A phenylalanine on one of the target's helices sits in the middle of the binding site, with aliphatic side chains to one side and more polar ones to the other. The target is a coenzyme Q-binding protein COQ10 START domain-containing protein from Gordonia, and the binder is a 78-residue helical miniprotein. All structures and outcomes here are computed, not measured.

Target sequence: MGEVRHEAVIGAPREAVFSYVDDYRNVPEYMFGVGRFTPTTEVTHGQDSEFETAIRVGPKELTSTVRCTEWIDGQLIRLESVKGFGADTAWTFADGDEPGTTVLRVVFGYTLPGGLAGKVLGGLIGPFAEQGVKHTEAKIRAAVED

Starting binder sequence: SRAKFRRILARVERLIREGILPPELMRLLRLLRRVIREFIRTIDPFSPEEIEIIYLVMDFNAQFFERLHEAARARLQQ

Here is the predicted structure of the unmutated complex.
């Protein structure tokens, strides 16, 4: 199990940042590689909502199902994979030191296979995921600031 | 099997040759290049499932750097 953490101060109110990230329709806009992020449950946000997500790899489309396992209005969104590729995301939102700002934190967790494949992937996923979360933060910032 | 990884390798090597990404990203590109090269050379012990997962991760990494490269090139042309 590997993990990447990132924190940034966003120049927008906590409620605005939270609402943008919490809206499943925005996920393909801010999360790199995601082509689809669509509800598979009647509940489309909050606790126990589930989504099918897809990424394109060559001629194939890979799908995964994630469930919102923890949701606290304005503060926390946790998504855990329940089928497909094992990747978990936890977002936390806090008011920044200056009015109208947000401390945005993301923890991205991933599961590695064992054996030789795990050694190959372990050398790649961490550094890539760090750049990926920085890129994701930049997209969120661009969408909510100003 | 090896052919698709060689295509990823070529994509990464092009980004390295053009050399417009910041030093930190260039170091990561060289790491990716090295890992792909080693994997192609030693692919035989891996199962089909392992090969598919490794391909996904490598292709996804290459796509990420290609998008960053496109953005960097666009800025240079302004």

Residues belong to the binder unless assigned to the target.

## Mutant 1: F60W/F64Q

On helix 3, F60 contacts target F32, G33, I55 and F128, while F64 contacts target F32, F128, Q131, G132 and H135. Replacing both is predicted to be harmless, but is not adopted. W60 trades target F128 for target V57, and Q64 keeps only target F32; the contacts do not explain this tolerance.

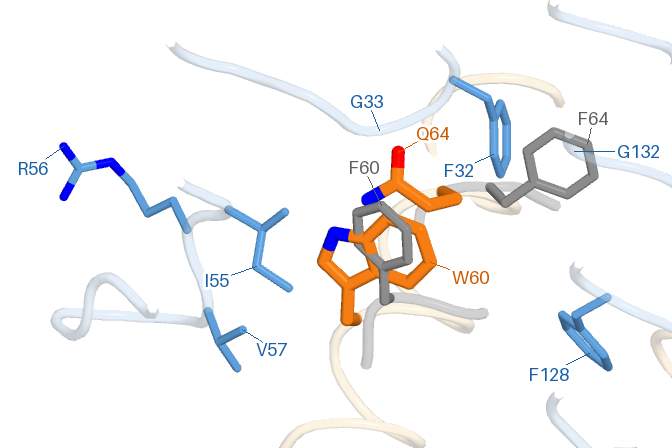
F60W/F64Q near target F32, I55 and F128, with old side chains gray, new ones orange and target residues blue. In every panel, a dashed line is a polar contact in that particular model; the text goes by what most predictions agree on, which may be fewer bonds.

## Mutant 2: E50M

E50, early in helix 3, rests against target A117. The mutant is predicted to bind more weakly than the start. Its placement is uncertain, but the position may need a polar group.

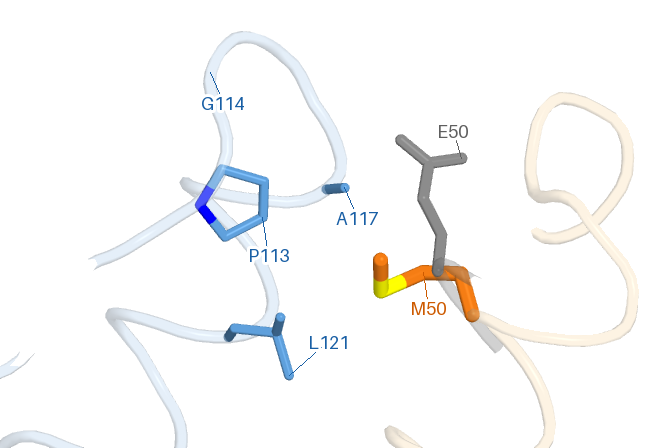
E50M near target A117 and L121.

## Mutant 3: E24Y/L56F

E24 on helix 2 grazes target Q131 and K134, and L56 on helix 3 meets the target's strand residues V57 and L62. The pair is predicted to be harmful. No reliable binding geometry emerges, and neither substitution can be blamed alone.

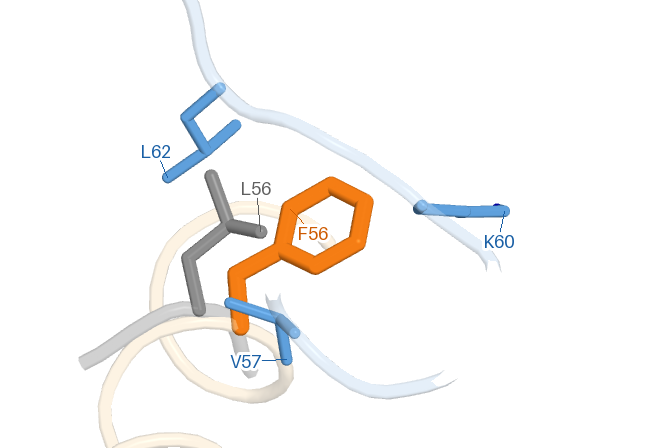
L56F beside target V57, K60 and L62.

## Mutant 4: M58Y/Q63E

On helix 3, M58 lies against target L124, while Q63 skims target F32, R56 and V57. Weaker binding is predicted. The modelled complex is too uncertain to show which substitution is responsible.

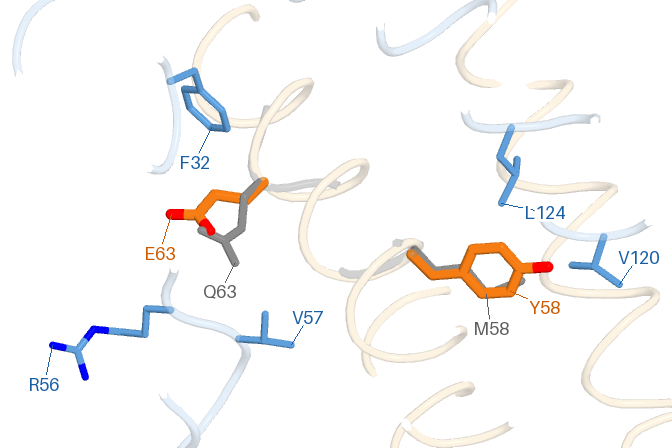
M58Y/Q63E laid onto the earlier design's pose, near target F32, R56 and L124.

## Mutant 5: Q63F

Q63, only lightly in touch with target F32, R56 and V57, now changes alone. Phenylalanine is predicted to be harmful. The binder cannot be placed confidently; perhaps this edge of the site accommodates a rigid ring poorly.

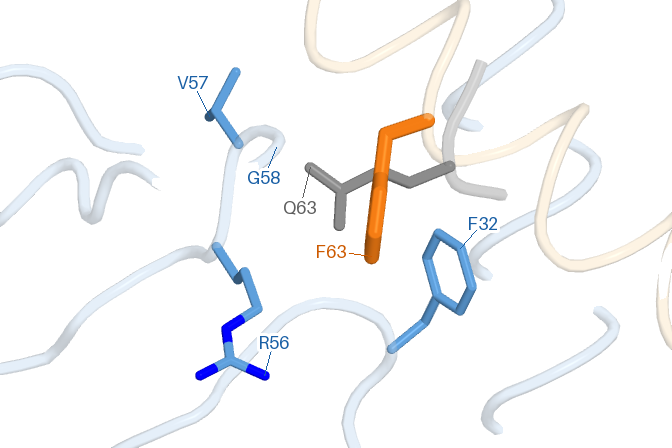
Q63F near target F32, R56 and V57.

## Mutant 6: F64Q

F64 spans target F32 and the target helix from F128 to H135. Glutamine alone is predicted to leave binding about the same, and is not kept. Q64 retains only target F32, which F60 and R67 both lose, suggesting that the ring's broad packing is dispensable in this design.

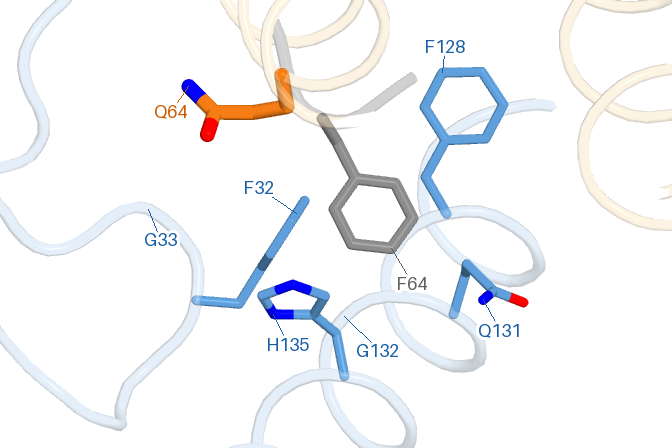
F64Q among target F32, F128, Q131 and H135.

## Mutant 7: F64I

The same ring, between target F32 and H135, becomes isoleucine. This mutant is predicted to bind more weakly and has no dependable pose. Since glutamine is tolerated, the branched shape is a likelier cause than lost aromaticity.

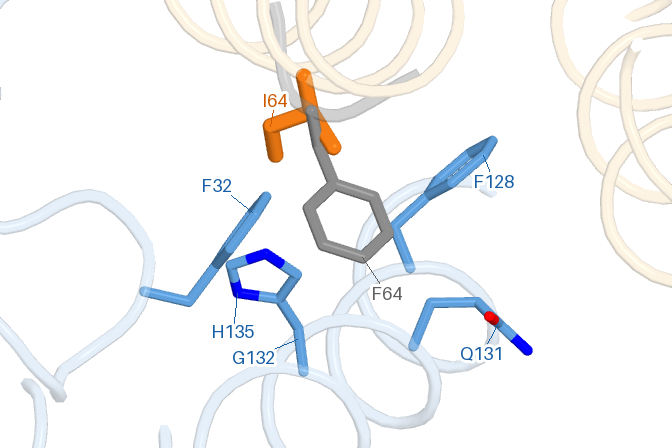
F64I among target F32, F128 and H135.

## Mutant 8: M58F

M58 contacts only target L124. With phenylalanine, the design is predicted to bind far more tightly and becomes the best design so far. F58 reaches target V120, L121 and L124, probably filling this hydrophobic patch more completely. Elsewhere, L31 gains target L124, and E50 hydrogen-bonds to the backbone of target L116. The contrast with mutant 4 could reflect either tyrosine's hydroxyl or the accompanying Q63E.

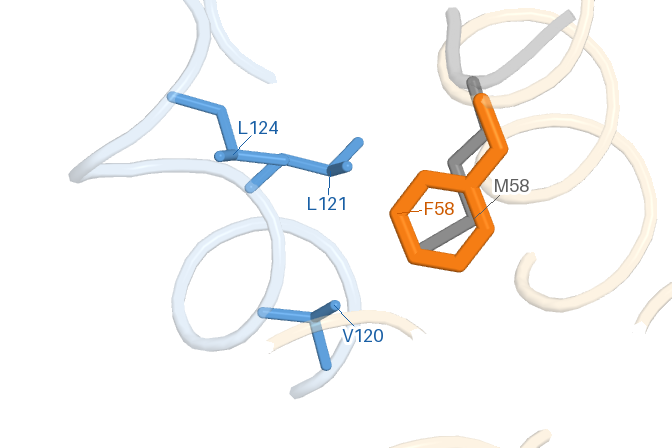
M58F against target V120, L121 and L124.

## Mutant 9: E50F

In the M58F design, E50 touches target A117 and bonds to the backbone of target L116. Its replacement is predicted to be very harmful, leaving no trustworthy pose. Neither phenylalanine nor methionine can mimic a carboxylate's hydrogen bonding, which may explain both results.

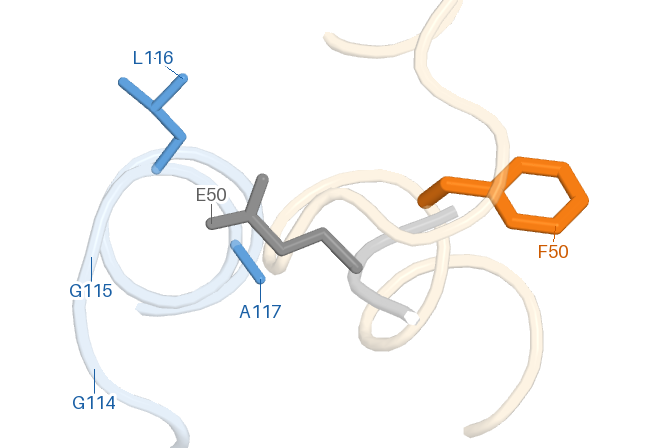
E50F laid onto the earlier design's pose, near target L116 and A117.

## Mutant 10: A71E

A71, late in helix 3, has no consistent contact with the target. Glutamate is predicted to be helpful and is carried forward with M58F. E71 hydrogen-bonds to target H135 and forms a salt bridge with target K139, while L68 gains target H135. These additions apparently outweigh bringing R67 near the like charge of target K139.

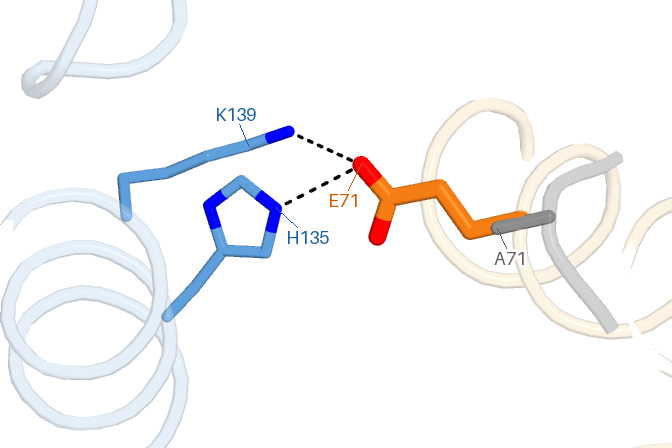
A71E beside target H135 and K139.

## Mutant 11: L68F

L68 on helix 3 now leans on target H135. Much weaker binding is predicted for phenylalanine. F68 keeps that contact, but target F128 shifts from L28 and L32 to F60 and F64, so the larger side chain may disturb how both helices sit.

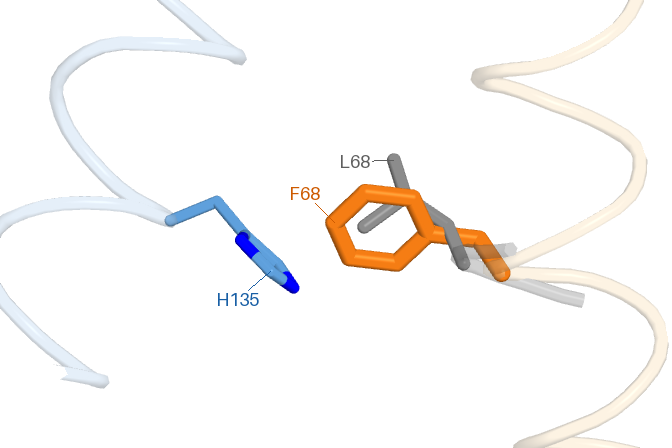
L68F beside target H135.

## Mutant 12: F64Y

In the best design so far, F64 contacts target F32, Q131, G132 and H135. Adding a hydroxyl is predicted to be strongly harmful. Y64 hydrogen-bonds to target Q131 and H135 but leaves target G132, and F58 loses target V120. Given the earlier tolerance of flexible glutamine, the longer rigid side chain seems more at fault than polarity.

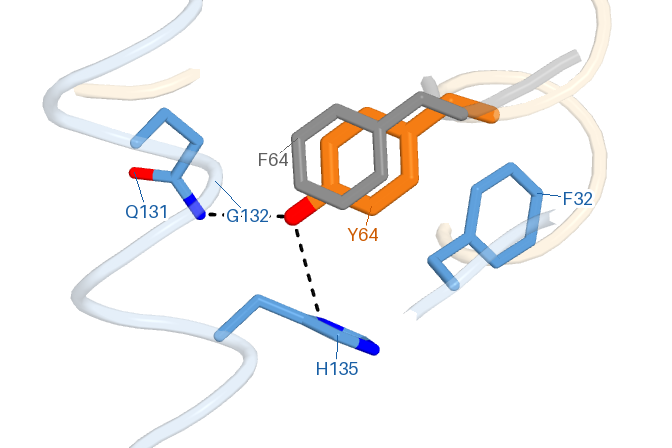
F64Y among target F32, Q131, G132 and H135.

## Mutant 13: L25Q/F65M

L25 on helix 2 touches target Q131, and F65 on helix 3 touches target F128. The mutant is predicted to bind more tightly, so both substitutions are carried forward. Each new residue keeps its predecessor's partner. E24 gains a salt bridge to target K134, L31 reaches target P127 and L32 reaches target L124, although V35 loses target L124 and F60 loses target I55. Helix 2 may settle better, but neither substitution can be credited separately.

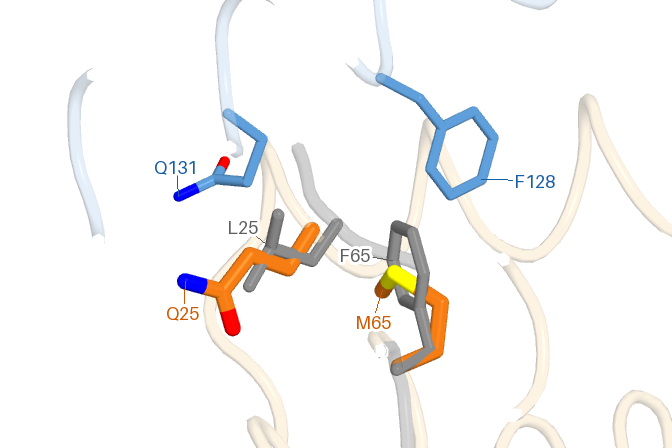
L25Q/F65M near target F128 and Q131.

## Mutant 14: M26Q/R67H

M26 on helix 2 makes no lasting target contact, while R67 on helix 3 meets target F32. The pair is predicted to be harmless and is not retained. Q26 remains unengaged, and H67 keeps target F32 while hydrogen-bonding to target H135. That bond may add little because E71 already engages the same histidine.

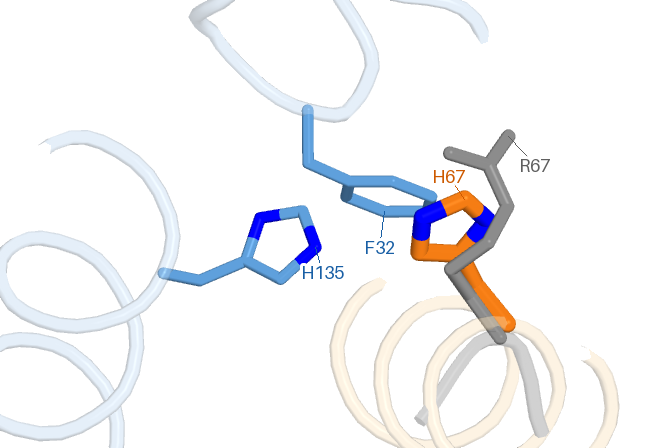
R67H near target F32 and H135.

## Mutant 15: L31K/L32F

On helix 2, L31 contacts target L124 and P127, and L32 contacts target L124 and F128. Predicted binding hardly changes, and the leucines stay. K31 lies along target G123 and L124, bonding to the glycine's backbone, while the binder's F32 keeps the leucine's partners. Lysine's long hydrocarbon stem may partly stand in for leucine.

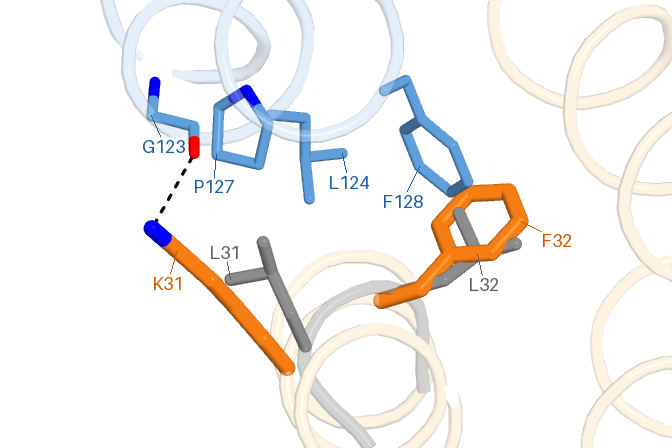
L31K/L32F near target G123, L124, P127 and F128.

## Mutant 16: E52Q

E52 on helix 3 forms a salt bridge with target K60. Removing its charge is predicted to be harmless, though not an improvement to keep. Q52 only brushes the lysine, suggesting that the bridge contributes little.

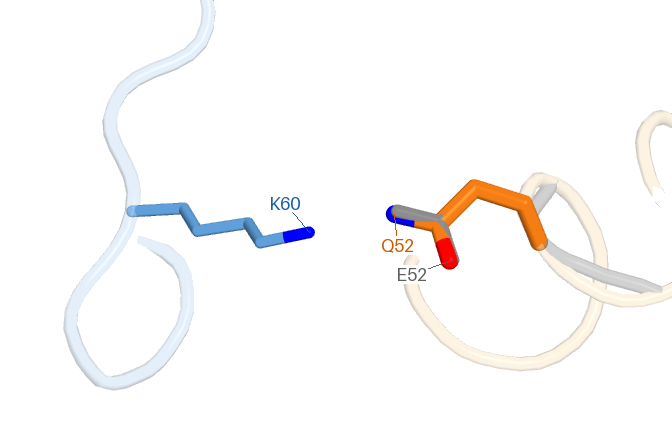
E52Q beside target K60.

## Mutant 17: V57K

The binder's V57, on helix 3, touches target L121. Lysine is predicted to bind about as well, and valine is retained. K57 preserves the contact, presumably through its stem, with the charge left toward solvent.

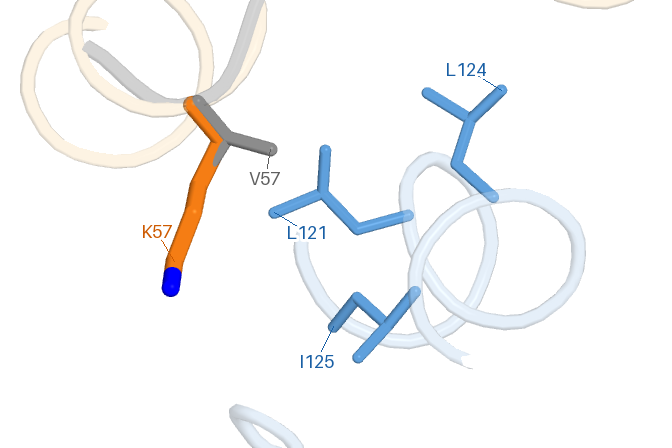
V57K near target L121, L124 and I125.

## Mutant 18: E24Y/E71P

E24 pairs with target K134, and E71 with target H135 and K139. Replacing both is predicted to be harmful. Y24 hydrogen-bonds to target E130 and contacts target Q131, whereas P71 has no stable partner. Lost salt bridges and proline's strain on a helix are plausible causes. E24Y also appears in mutant 3, but is never tested alone.

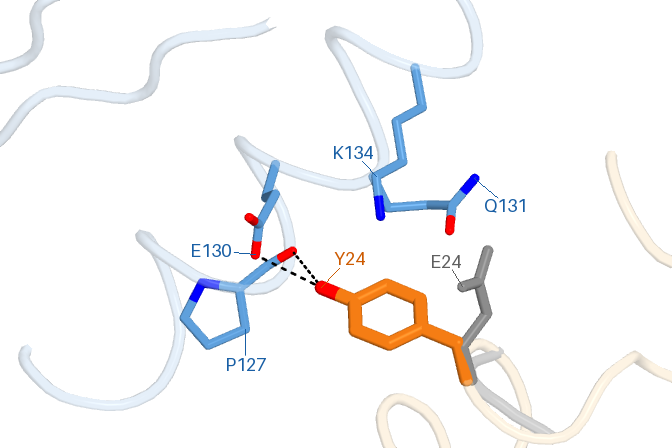
E24Y near target E130, Q131 and K134.

## Mutant 19: E52D

E52, the partner of target K60, is shortened with its charge intact. The substitution is predicted to be harmless and is not adopted. D52 no longer holds any target contact, again implying a dispensable salt bridge.

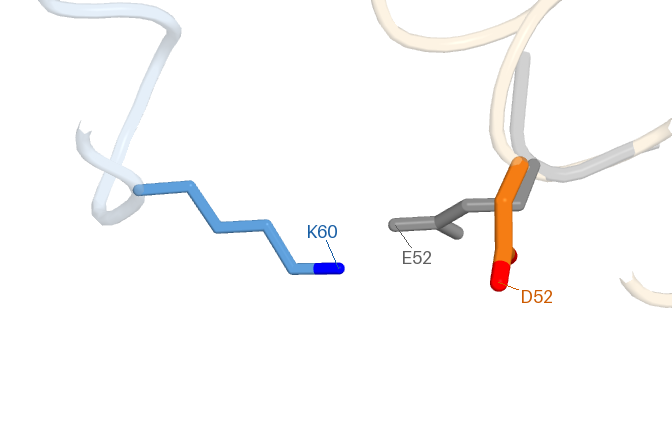
E52D near target K60.

## The best design overall

The best design is mutant 13, carrying L25Q/M58F/F65M/A71E. It is predicted to bind far more tightly than the start, with a confidently modelled interface.

Final sequence: SRAKFRRILARVERLIREGILPPEQMRLLRLLRRVIREFIRTIDPFSPEEIEIIYLVFDFNAQFMERLHEEARARLQQ

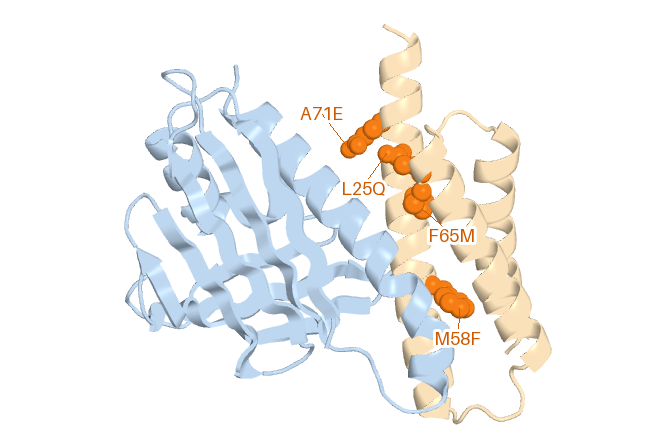
The final complex, with the target pale blue, the binder pale orange and side chains that differ from the start as orange spheres.

The predictions favor a hydrophobic center, with phenylalanine at binder position 58 against target V120, L121 and L124, and L28, L31, L32 and M65 around target L124, P127 and F128. M65 is supported only together with Q25. At the two ends they favor glutamates: E50 at the backbone of target L116, and E71 at target H135 and K139.

Positions 52 and 57 tolerate the polar substitutions tried, and position 64 accepts phenylalanine or, in the starting design, glutamine. The predictions disfavor hydrophobic residues at 50, phenylalanine at 63 or 68, isoleucine or tyrosine at 64, and the combinations E24Y/L56F, M58Y/Q63E and E24Y/E71P.